Engineer: The starting design is a 63-residue minibinder against a DUF5753 domain-containing protein from Actinomycetes. How does it sit?

Target sequence: MGQLHSQLSEPDASPQDLIDAYLFAKQVLAESMQALLRDQLPESCPAFRELRERLSETLTEQFGGRIPAKYLKVPYGTRIHEELFSILLQRAGEPVPAMMLRIIAADSVHAERRMRELRELGLDIHAGKAQGTDVYTLCSLEIDPSLTPSIIGNLIKKDKSLPKQEKDALLASLEA

Starting binder: QHKFSFPEAIEILEILKEEAVKEIHEVIKERRRKGKKPSEKGLEELFSKFYRIFDKLFDAFDN

This is the structural model for those sequences.
Amino acid sequence: MGQLHSQLSEPDASPQDLIDAYLFAKQVLAESMQALLRDQLPESCPAFRELRERLSETLTEQFGGRIPAKYLKVPYGTRIHEELFSILLQRAGEPVPAMMLRIIAADSVHAERRMRELRELGLDIHAGKAQGTDVYTLCSLEIDPSLTPSIIGNLIKKDKSLPKQEKDALLASLEA
Amino acid sequence: QHKFSFPEAIEILEILKEEAVKEIHEVIKERRRKGKKPSEKGLEELFSKFYRIFDKLFDAFDN
């Protein structure tokens, strides 16, 4: 970095000190904004729990006896998933700025991953733009039941202890 | 017009950080004490303001 400015004679400050101060200020601000947004949310979201229970019953009903029980689990039930769903639910049918989701999830990469995970459960969450800003809309509380094989398939694919041939056989049985 | 010295930039950052945190905590305090819930638009504007200020400020210092 070319430094053409003179330093003040009293305080010792460097470009690294400025960068460090900036990063620290952003971290404190991000934590404070997250705290404020969380303060606006209920401590729990019964609708999310009920949705996950219905999904669990559906997986067991459709695949019980065909697929090992360890793959009949509903993933993506962390506190962040519940908080993201809660924010979307409070404005169901209306767009929510991606900024709000990034604040809860601590950054944009994690927010986008968590949103994809909620969609993988079968939720109808539309990603779009409003006035040049990324937004997400929870369009329905109904779960798309055609996605249940994918939920189980993802768990099977992640099992590192299962040989590929057995994975392929289980995955093929989901498409039947 | 003139760029800030590093100590001046750091002091400005600290002041803005303190003011932003204070404003955020006052909103939380008002809700808890009086039940006064900020509007969704008000929250969006507040958060957008803070992101914009810090991004603009760093650009000004790094210039």
């Amino acid at each position: 970095m070319g430094q053409l400015h003179s330093q003040l004679s009293e305080p010792d400050a460097s470009p690294q000190d400025l960068i460090d101060a900036y990063l620290f200020a952003k971290q404190v601000l991000a934590e404070s904004m997250q705290a404020l947004l969380r303060d606006q949310l209920p401590e729990s979201c019964p609708a999310f729990r009920e949705l996950r229970e219905r999904l669990s019953e559906t997986l067991t009903e459709q695949f019980g006896g065909r697929i090992p029980a360890k793959y009949l689990k509903v993933p993506y039930g962390t506190r962040i998933h519940e908080e993201l769903f809660s924010i979307l639910l409070q404005r169901a049918g209306e767009p929510v700025p991606a900024m709000m989701l990034r604040i809860i999830a601590a950054d944009s990469v994690h927010a986008e991953r968590r949103m994809r995970e909620l969609r993988e459960l079968g939720l109808d969450i539309h990603a779009g733009k409003a006035q040049g800003t990324d937004v997400y809309t929870l369009c329905s509380l109904e779960i798309d039941p055609s996605l249940t094989p994918s939920i189980i398939g993802n768990l099977i694919k992640k099992d590192k202890s299962l040989p590929k041939q057995e994975k392929d056989a289980l995955l093929a049985s989901l498409e039947a | 017009q003139h760029k800030f010295s590093f100590p001046e930039a750091i002091e400005i950052l600290e002041i803005l950080k303190e003011e932003a945190v204070k404003e955020i905590h006052e909103v939380i305090k008002e809700r808890r004490r009086k039940g006064k819930k900020p509007s969704e638009k008000g929250l969006e504007e507040l958060f957008s303001k803070f992101y914009r200020i810090f991004d603009k400020l760093f650009d000004a210092f790094d210039n």

Analyst: Every structure and binding effect here is inferred by computation, and none is observed. Two binder helices lie along a mostly helical, hydrophobic target surface. On the first, Phe6 and Ile10 meet target Leu18, Ile24 and Ile28 meet target Leu36, and Arg31 and Arg32 form salt bridges with target Asp39. On the second, Phe47, Phe50 and Phe54 cover a strip including target Ala25, Leu29, Met33 and Ile103, while Glu40 and Glu44 pair with target Arg91.

Engineer: Can I order leucine 43 to isoleucine without worrying about losing binding?

Analyst: Yes, binding is predicted to improve. On the second helix, Leu43 rests against target Leu36 and Gln40, whereas Ile43 meets target Met100. Binder Arg31 also gains a hydrogen bond to the backbone of target Asp39, though Phe47 loses touch with target Leu36 and Met100. Branching nearer the backbone may suit this spot while keeping it hydrophobic. This mutant becomes the incumbent.

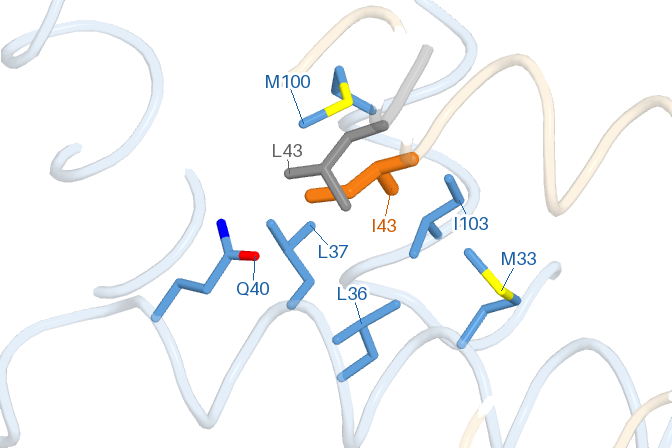
Leucine 43 to isoleucine near target Leu36, Gln40 and Met100, with the old side chain gray, the new one orange and target residues blue. The close-ups each come from a single predicted structure, whose polar contacts are dashed; the discussion ignores those that don't recur across predictions.

Engineer: Tell me whether phenylalanine 54 to isoleucine improves predicted affinity.

Analyst: No, predicted affinity drops sharply. Phe54, on the second helix, spreads across target Tyr22, Ala25, Lys26 and Leu29, and the mutant has no reliable placement. Isoleucine probably lacks the ring's reach and flat surface. The incumbent stays.

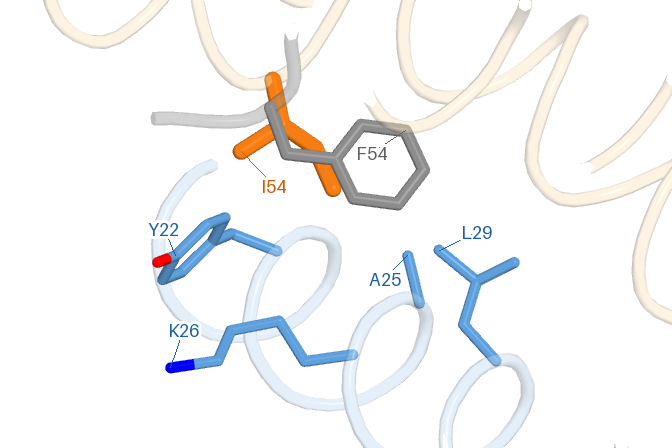
Phenylalanine 54 to isoleucine beside target Tyr22, Ala25, Lys26 and Leu29.

Engineer: Quick question: does phenylalanine 6 to lysine, with glutamate 44 to lysine, make it bind better?

Analyst: No, it is predicted to bind far worse, with no dependable pose. Binder Phe6 covers target Ala13, Ser14, Pro15 and Leu18, while Glu44 lies against target Pro97, Met99 and Met100. Both edits put positive charge beside largely nonpolar surface, and this mutant cannot separate them.

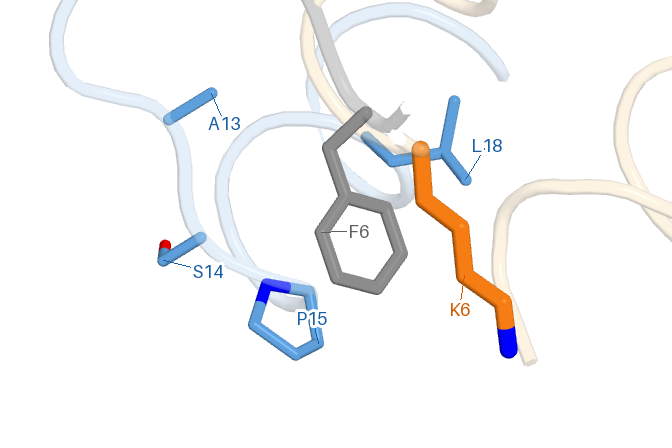
Phenylalanine 6 to lysine, overlaid on the earlier pose, near target Ala13, Pro15 and Leu18.

Engineer: What's the likely effect of phenylalanine 6 to lysine with phenylalanine 47 to leucine?

Analyst: Likely a large loss in binding. Phe47 sits on the second helix among target Leu29, Met33, Met99 and Ile103. The mutant gives up that ring along with Phe6's and finds no convincing fit. Either edit could be responsible.

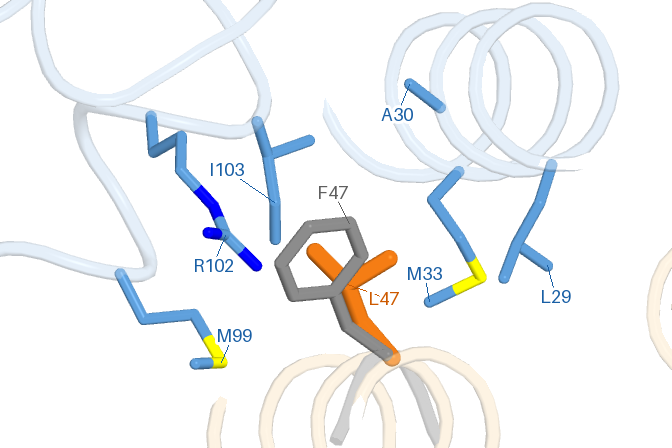
Phenylalanine 47 to leucine among target Leu29, Met33, Met99 and Ile103.

Engineer: Can I safely order lysine 17 to glutamate with glutamate 44 to aspartate?

Analyst: No, binding likely drops steeply, and the pose becomes uncertain. Lys17, on the first helix, lies along target Phe24, Ala25 and Val28, presumably using its hydrocarbon stem. Both replacements are shorter and bring charge closer to the backbone, so either might spoil nonpolar packing.

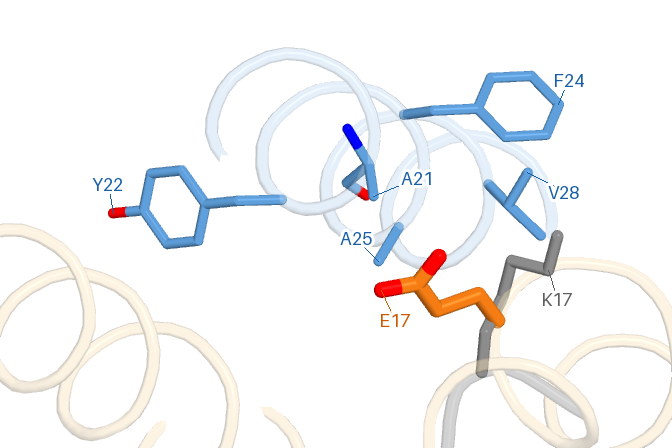
Lysine 17 to glutamate, overlaid on the earlier pose, near target Phe24, Ala25 and Val28.

Engineer: Does affinity improve with glutamine 1 to serine and proline 38 to alanine?

Analyst: Yes, predicted affinity improves. Binder position 1 has no lasting target contact either way. In the loop between the helices, Pro38 rests on target Gln40, whereas Ala38 hydrogen-bonds to it through the backbone. Binder Ile43 also reaches target Met33. Alanine has the backbone NH that proline lacks, a plausible explanation, though neither edit is isolated. Both carry forward in the new incumbent.

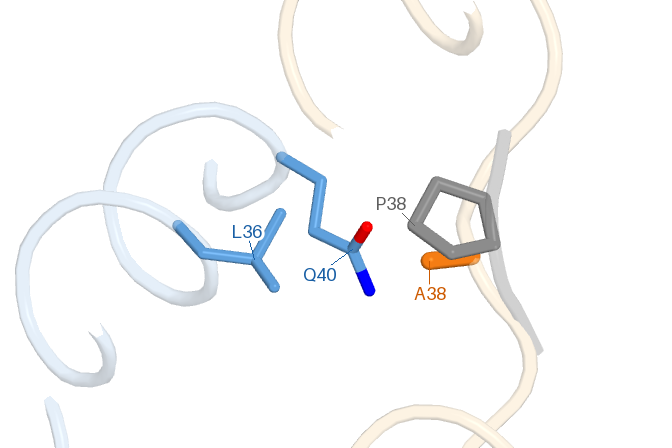
Proline 38 to alanine beside target Leu36 and Gln40.

Engineer: Does phenylalanine 47 to leucine alone make it bind better?

Analyst: No, modelled binding is far worse, with no trustworthy pose. This edit is enough by itself. Leucine is hydrophobic but smaller, and probably cannot span target Leu29, Met33, Met99 and Ile103 as the ring does.

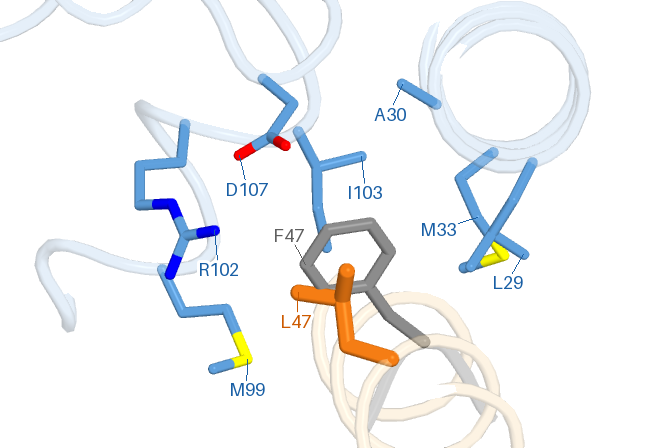
Phenylalanine 47 to leucine, overlaid on the earlier pose, among target Leu29, Met33, Met99 and Ile103.

Engineer: What's the likely effect of phenylalanine 6 to lysine alone?

Analyst: Likely no real change, so the incumbent stays. Lys6 keeps target Ala13, Ser14 and Pro15 but loses Leu18. Near the binder's tip, its charge can probably reach solvent. That casts suspicion on its partners in the earlier pairs, although those came before the latest incumbent.

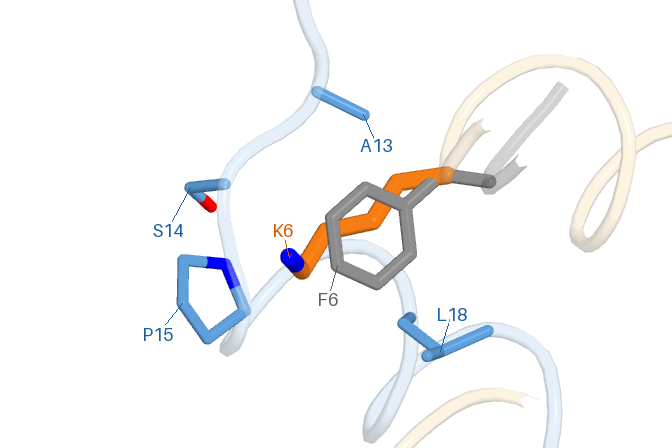
Phenylalanine 6 to lysine beside target Ala13, Ser14, Pro15 and Leu18.

Engineer: Can I order lysine 37 to proline with phenylalanine 47 to leucine and expect to keep binding?

Analyst: No, expect a large drop. Binder Lys37 touches target Gln40 from the loop, and proline would restrict that backbone. The mutant has no settled pose, but Leu47 could account for that, leaving the proline's effect unknown.

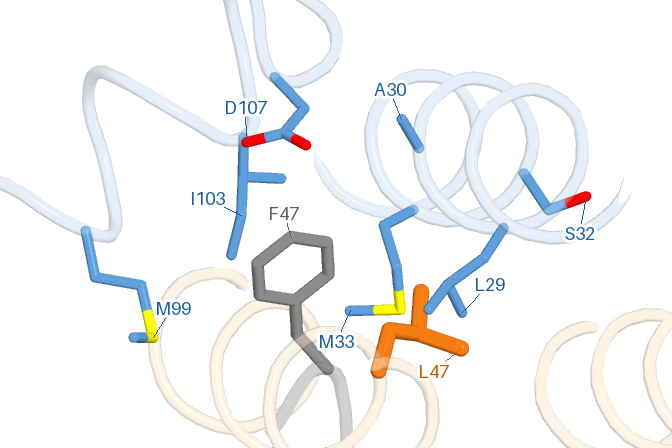
Phenylalanine 47 to leucine, overlaid on the earlier pose, near target Leu29, Met33 and Ile103.

Engineer: Tell me whether isoleucine 28 to methionine with glutamate 44 to lysine improves affinity.

Analyst: No, computed affinity falls heavily, and placement is unreliable. Binder Ile28 contacts target Leu36, and Glu44 contacts target Pro97 and Met99. Lys44 now appears in two heavy losses, perhaps because positive charge is unwelcome near target Arg91, but the more flexible Met28 could also contribute.

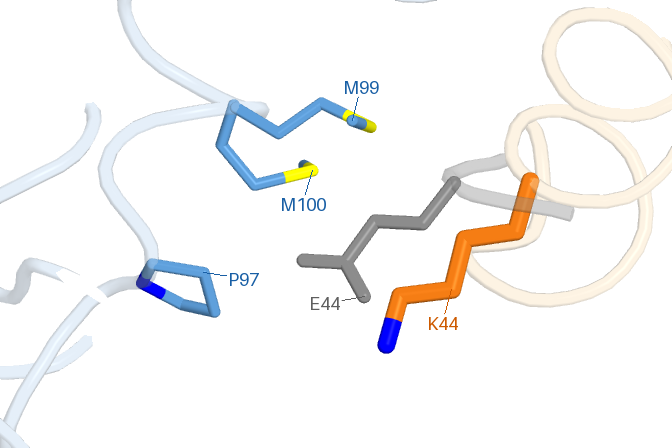
Glutamate 44 to lysine, overlaid on the earlier pose, beside target Pro97, Met99 and Met100.

Engineer: Quick one: does isoleucine 28 to methionine with phenylalanine 47 to leucine bind better?

Analyst: No, it is predicted to bind much worse, with no clear pose. Losing the ring against target Met33 and its neighbours is sufficient explanation, so this says little about methionine against target Leu36.

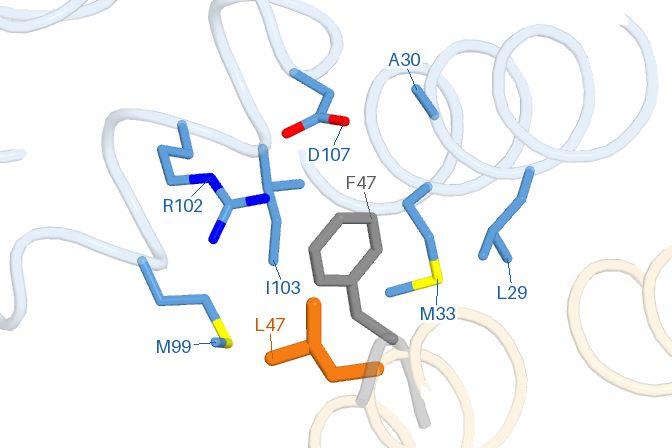
Phenylalanine 47 to leucine, overlaid on the earlier pose, near target Met33, Met99 and Ile103.

Engineer: What should I expect from glutamate 40 to aspartate with glutamate 44 to lysine?

Analyst: Likely a large loss in binding. Binder Glu40 forms a salt bridge with target Arg91 and leans on target Met100. Aspartate may fall short of the arginine, and Lys44 may repel it. With no credible pose and both edits together, that remains inference.

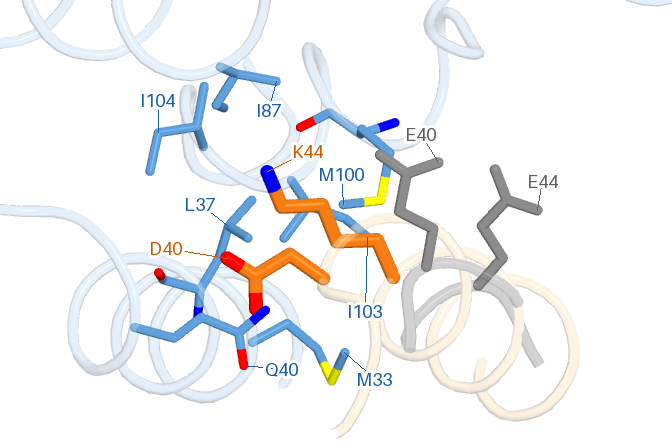
Glutamate 40 to aspartate and glutamate 44 to lysine, overlaid on the earlier pose, near target Leu37, Met100 and Ile103.

Engineer: Can I order isoleucine 28 to tyrosine without risking binding?

Analyst: No, binding likely drops a long way. Ile28 sits late in the first helix against target Leu36, and the tyrosine mutant cannot be placed with confidence. A bulky ring may crowd that spot or disturb the neighbouring salt bridges to target Asp39.

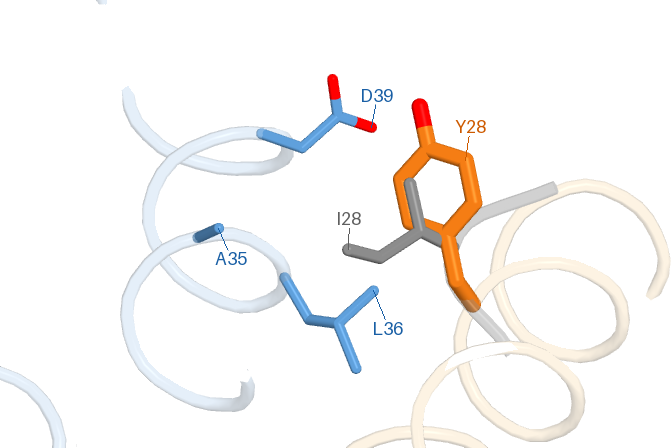
Isoleucine 28 to tyrosine beside target Ala35, Leu36 and Asp39.

Engineer: Does proline 7 to serine improve affinity?

Analyst: No, predicted affinity is steady. Pro7, early in the first helix, touches target Ala13. Ser7 instead hydrogen-bonds to target Asp12 and the backbone of Ala13. Bonds at this edge may simply replace bonds to water. The edit is not kept.

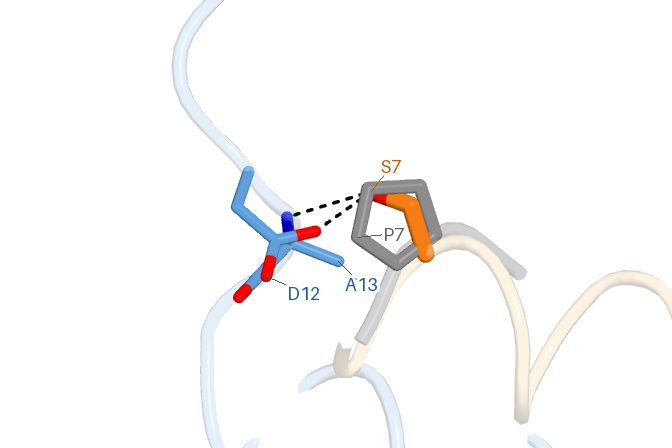
Proline 7 to serine beside target Asp12 and Ala13.

Engineer: Does leucine 16 to isoleucine make it bind better?

Analyst: No, modelled binding stays about the same. Neither side chain at this first-helix position keeps contact with the target, so a conservative swap probably has little to alter. The incumbent stands.

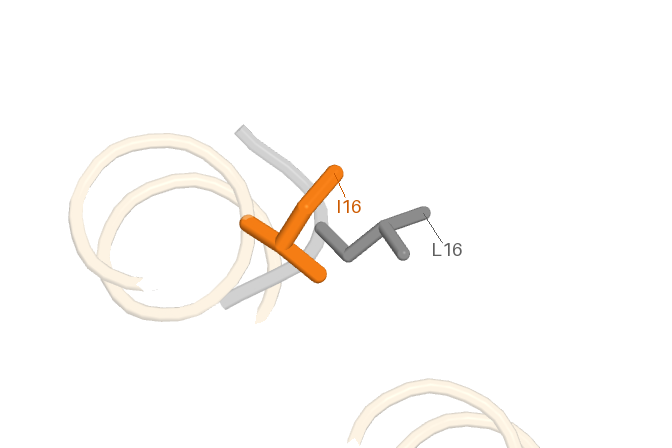
Leucine 16 to isoleucine, with no target residue close enough to draw.

Engineer: What's the likely effect of alanine 9 to tryptophan with glutamate 44 to methionine?

Analyst: Likely no real change, and neither is kept. Binder Ala9 only grazes target Leu18. Trp9 settles against it, but binder Phe58 loses that contact, so this may be an even trade. Met44 retains target Pro97 and Met99 and adds Met100. In this pairing, at least, position 44 does not need a negative charge.

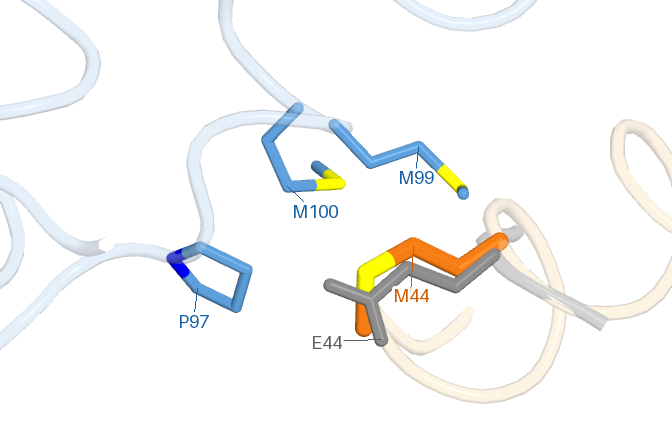
Glutamate 44 to methionine beside target Pro97, Met99 and Met100.

Engineer: Is isoleucine 10 to tyrosine with isoleucine 24 to glutamine safe to order?

Analyst: No, binding likely drops severely, and no firm pose emerges. On the first helix, Ile10 fits against target Asp17, Leu18 and Ala21, and Ile24 against target Ser32, Met33 and Leu36. Tyrosine may be too bulky, glutamine too polar, or both.

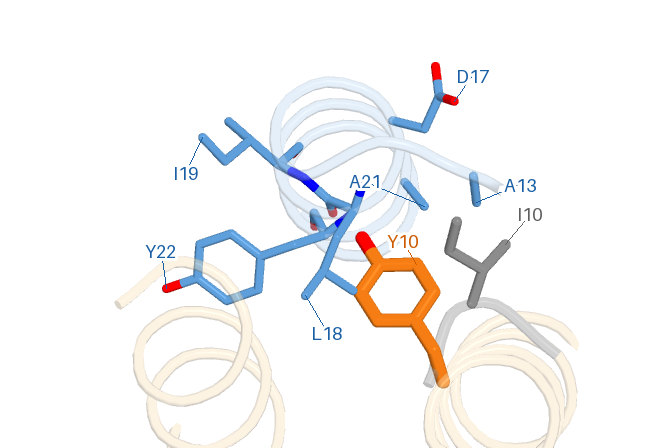
Isoleucine 10 to tyrosine, overlaid on the earlier pose, near target Asp17, Leu18 and Ala21.

Engineer: Tell me whether lysine 17 to alanine with phenylalanine 47 to leucine improves affinity.

Analyst: No, predicted affinity plunges, and the pose is doubtful. Alanine removes the stem lying along target Phe24, Ala25 and Val28, but any cost of that is hidden by Leu47, which already causes a large predicted loss alone.

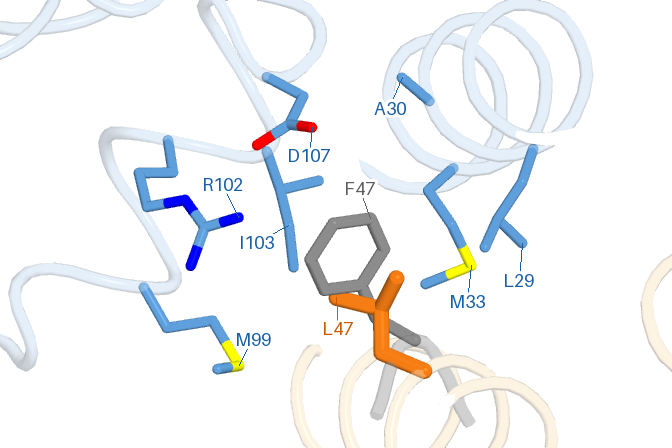
Phenylalanine 47 to leucine, overlaid on the earlier pose, among target Leu29, Met33 and Met99.

Engineer: Quick question: does leucine 46 to glutamate with phenylalanine 47 to methionine bind better?

Analyst: No, computed binding is far worse, with no secure placement. Both binder residues contact target Met33. Glutamate brings charge to that hydrophobic patch, and methionine swaps a rigid ring for a flexible chain. Their shares cannot be separated.

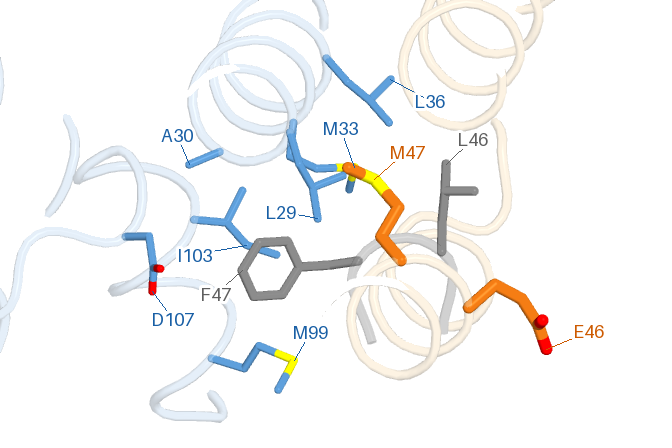
Leucine 46 to glutamate and phenylalanine 47 to methionine, overlaid on the earlier pose, near target Leu29, Met33 and Ile103.

Engineer: Which design comes out best overall?

Analyst: The incumbent carrying glutamine 1 to serine, proline 38 to alanine and leucine 43 to isoleucine. It is predicted to bind better than the start, with a confidently modelled interface.

Final binder: SHKFSFPEAIEILEILKEEAVKEIHEVIKERRRKGKKASEKGIEELFSKFYRIFDKLFDAFDN

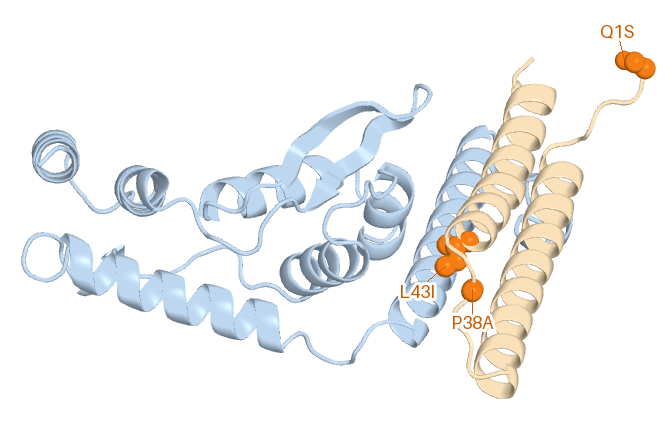
The final complex, with the target pale blue, the binder pale orange and side chains differing from the start as orange spheres.

Engineer: So what does this target want from a binder?

Analyst: The predictions favor aromatic rings at binder positions 47 and 54, covering the hydrophobic strip around target Leu29 and Met33. Smaller aliphatic replacements fare badly at both. They favor isoleucine at 43 against target Met33 and Met100, and isoleucine over tyrosine at 28 against target Leu36. Alanine at 38 offers a backbone hydrogen bond to target Gln40, though its gain comes paired with Ser1.

Around that core, the favored design keeps Arg31 and Arg32 paired with target Asp39, Glu40 with target Arg91, and Asp55 with target Lys26. Binder Ile10, Lys17, Ile24 and Leu46 also look worth keeping, although the evidence comes only from paired edits. On similar evidence, avoid lysine or aspartate at 44, where glutamate or methionine appears acceptable. Positions 6, 7, 9 and 16 tolerate the replacements tried, but extra bulk or hydrogen bonds there bring no predicted gain.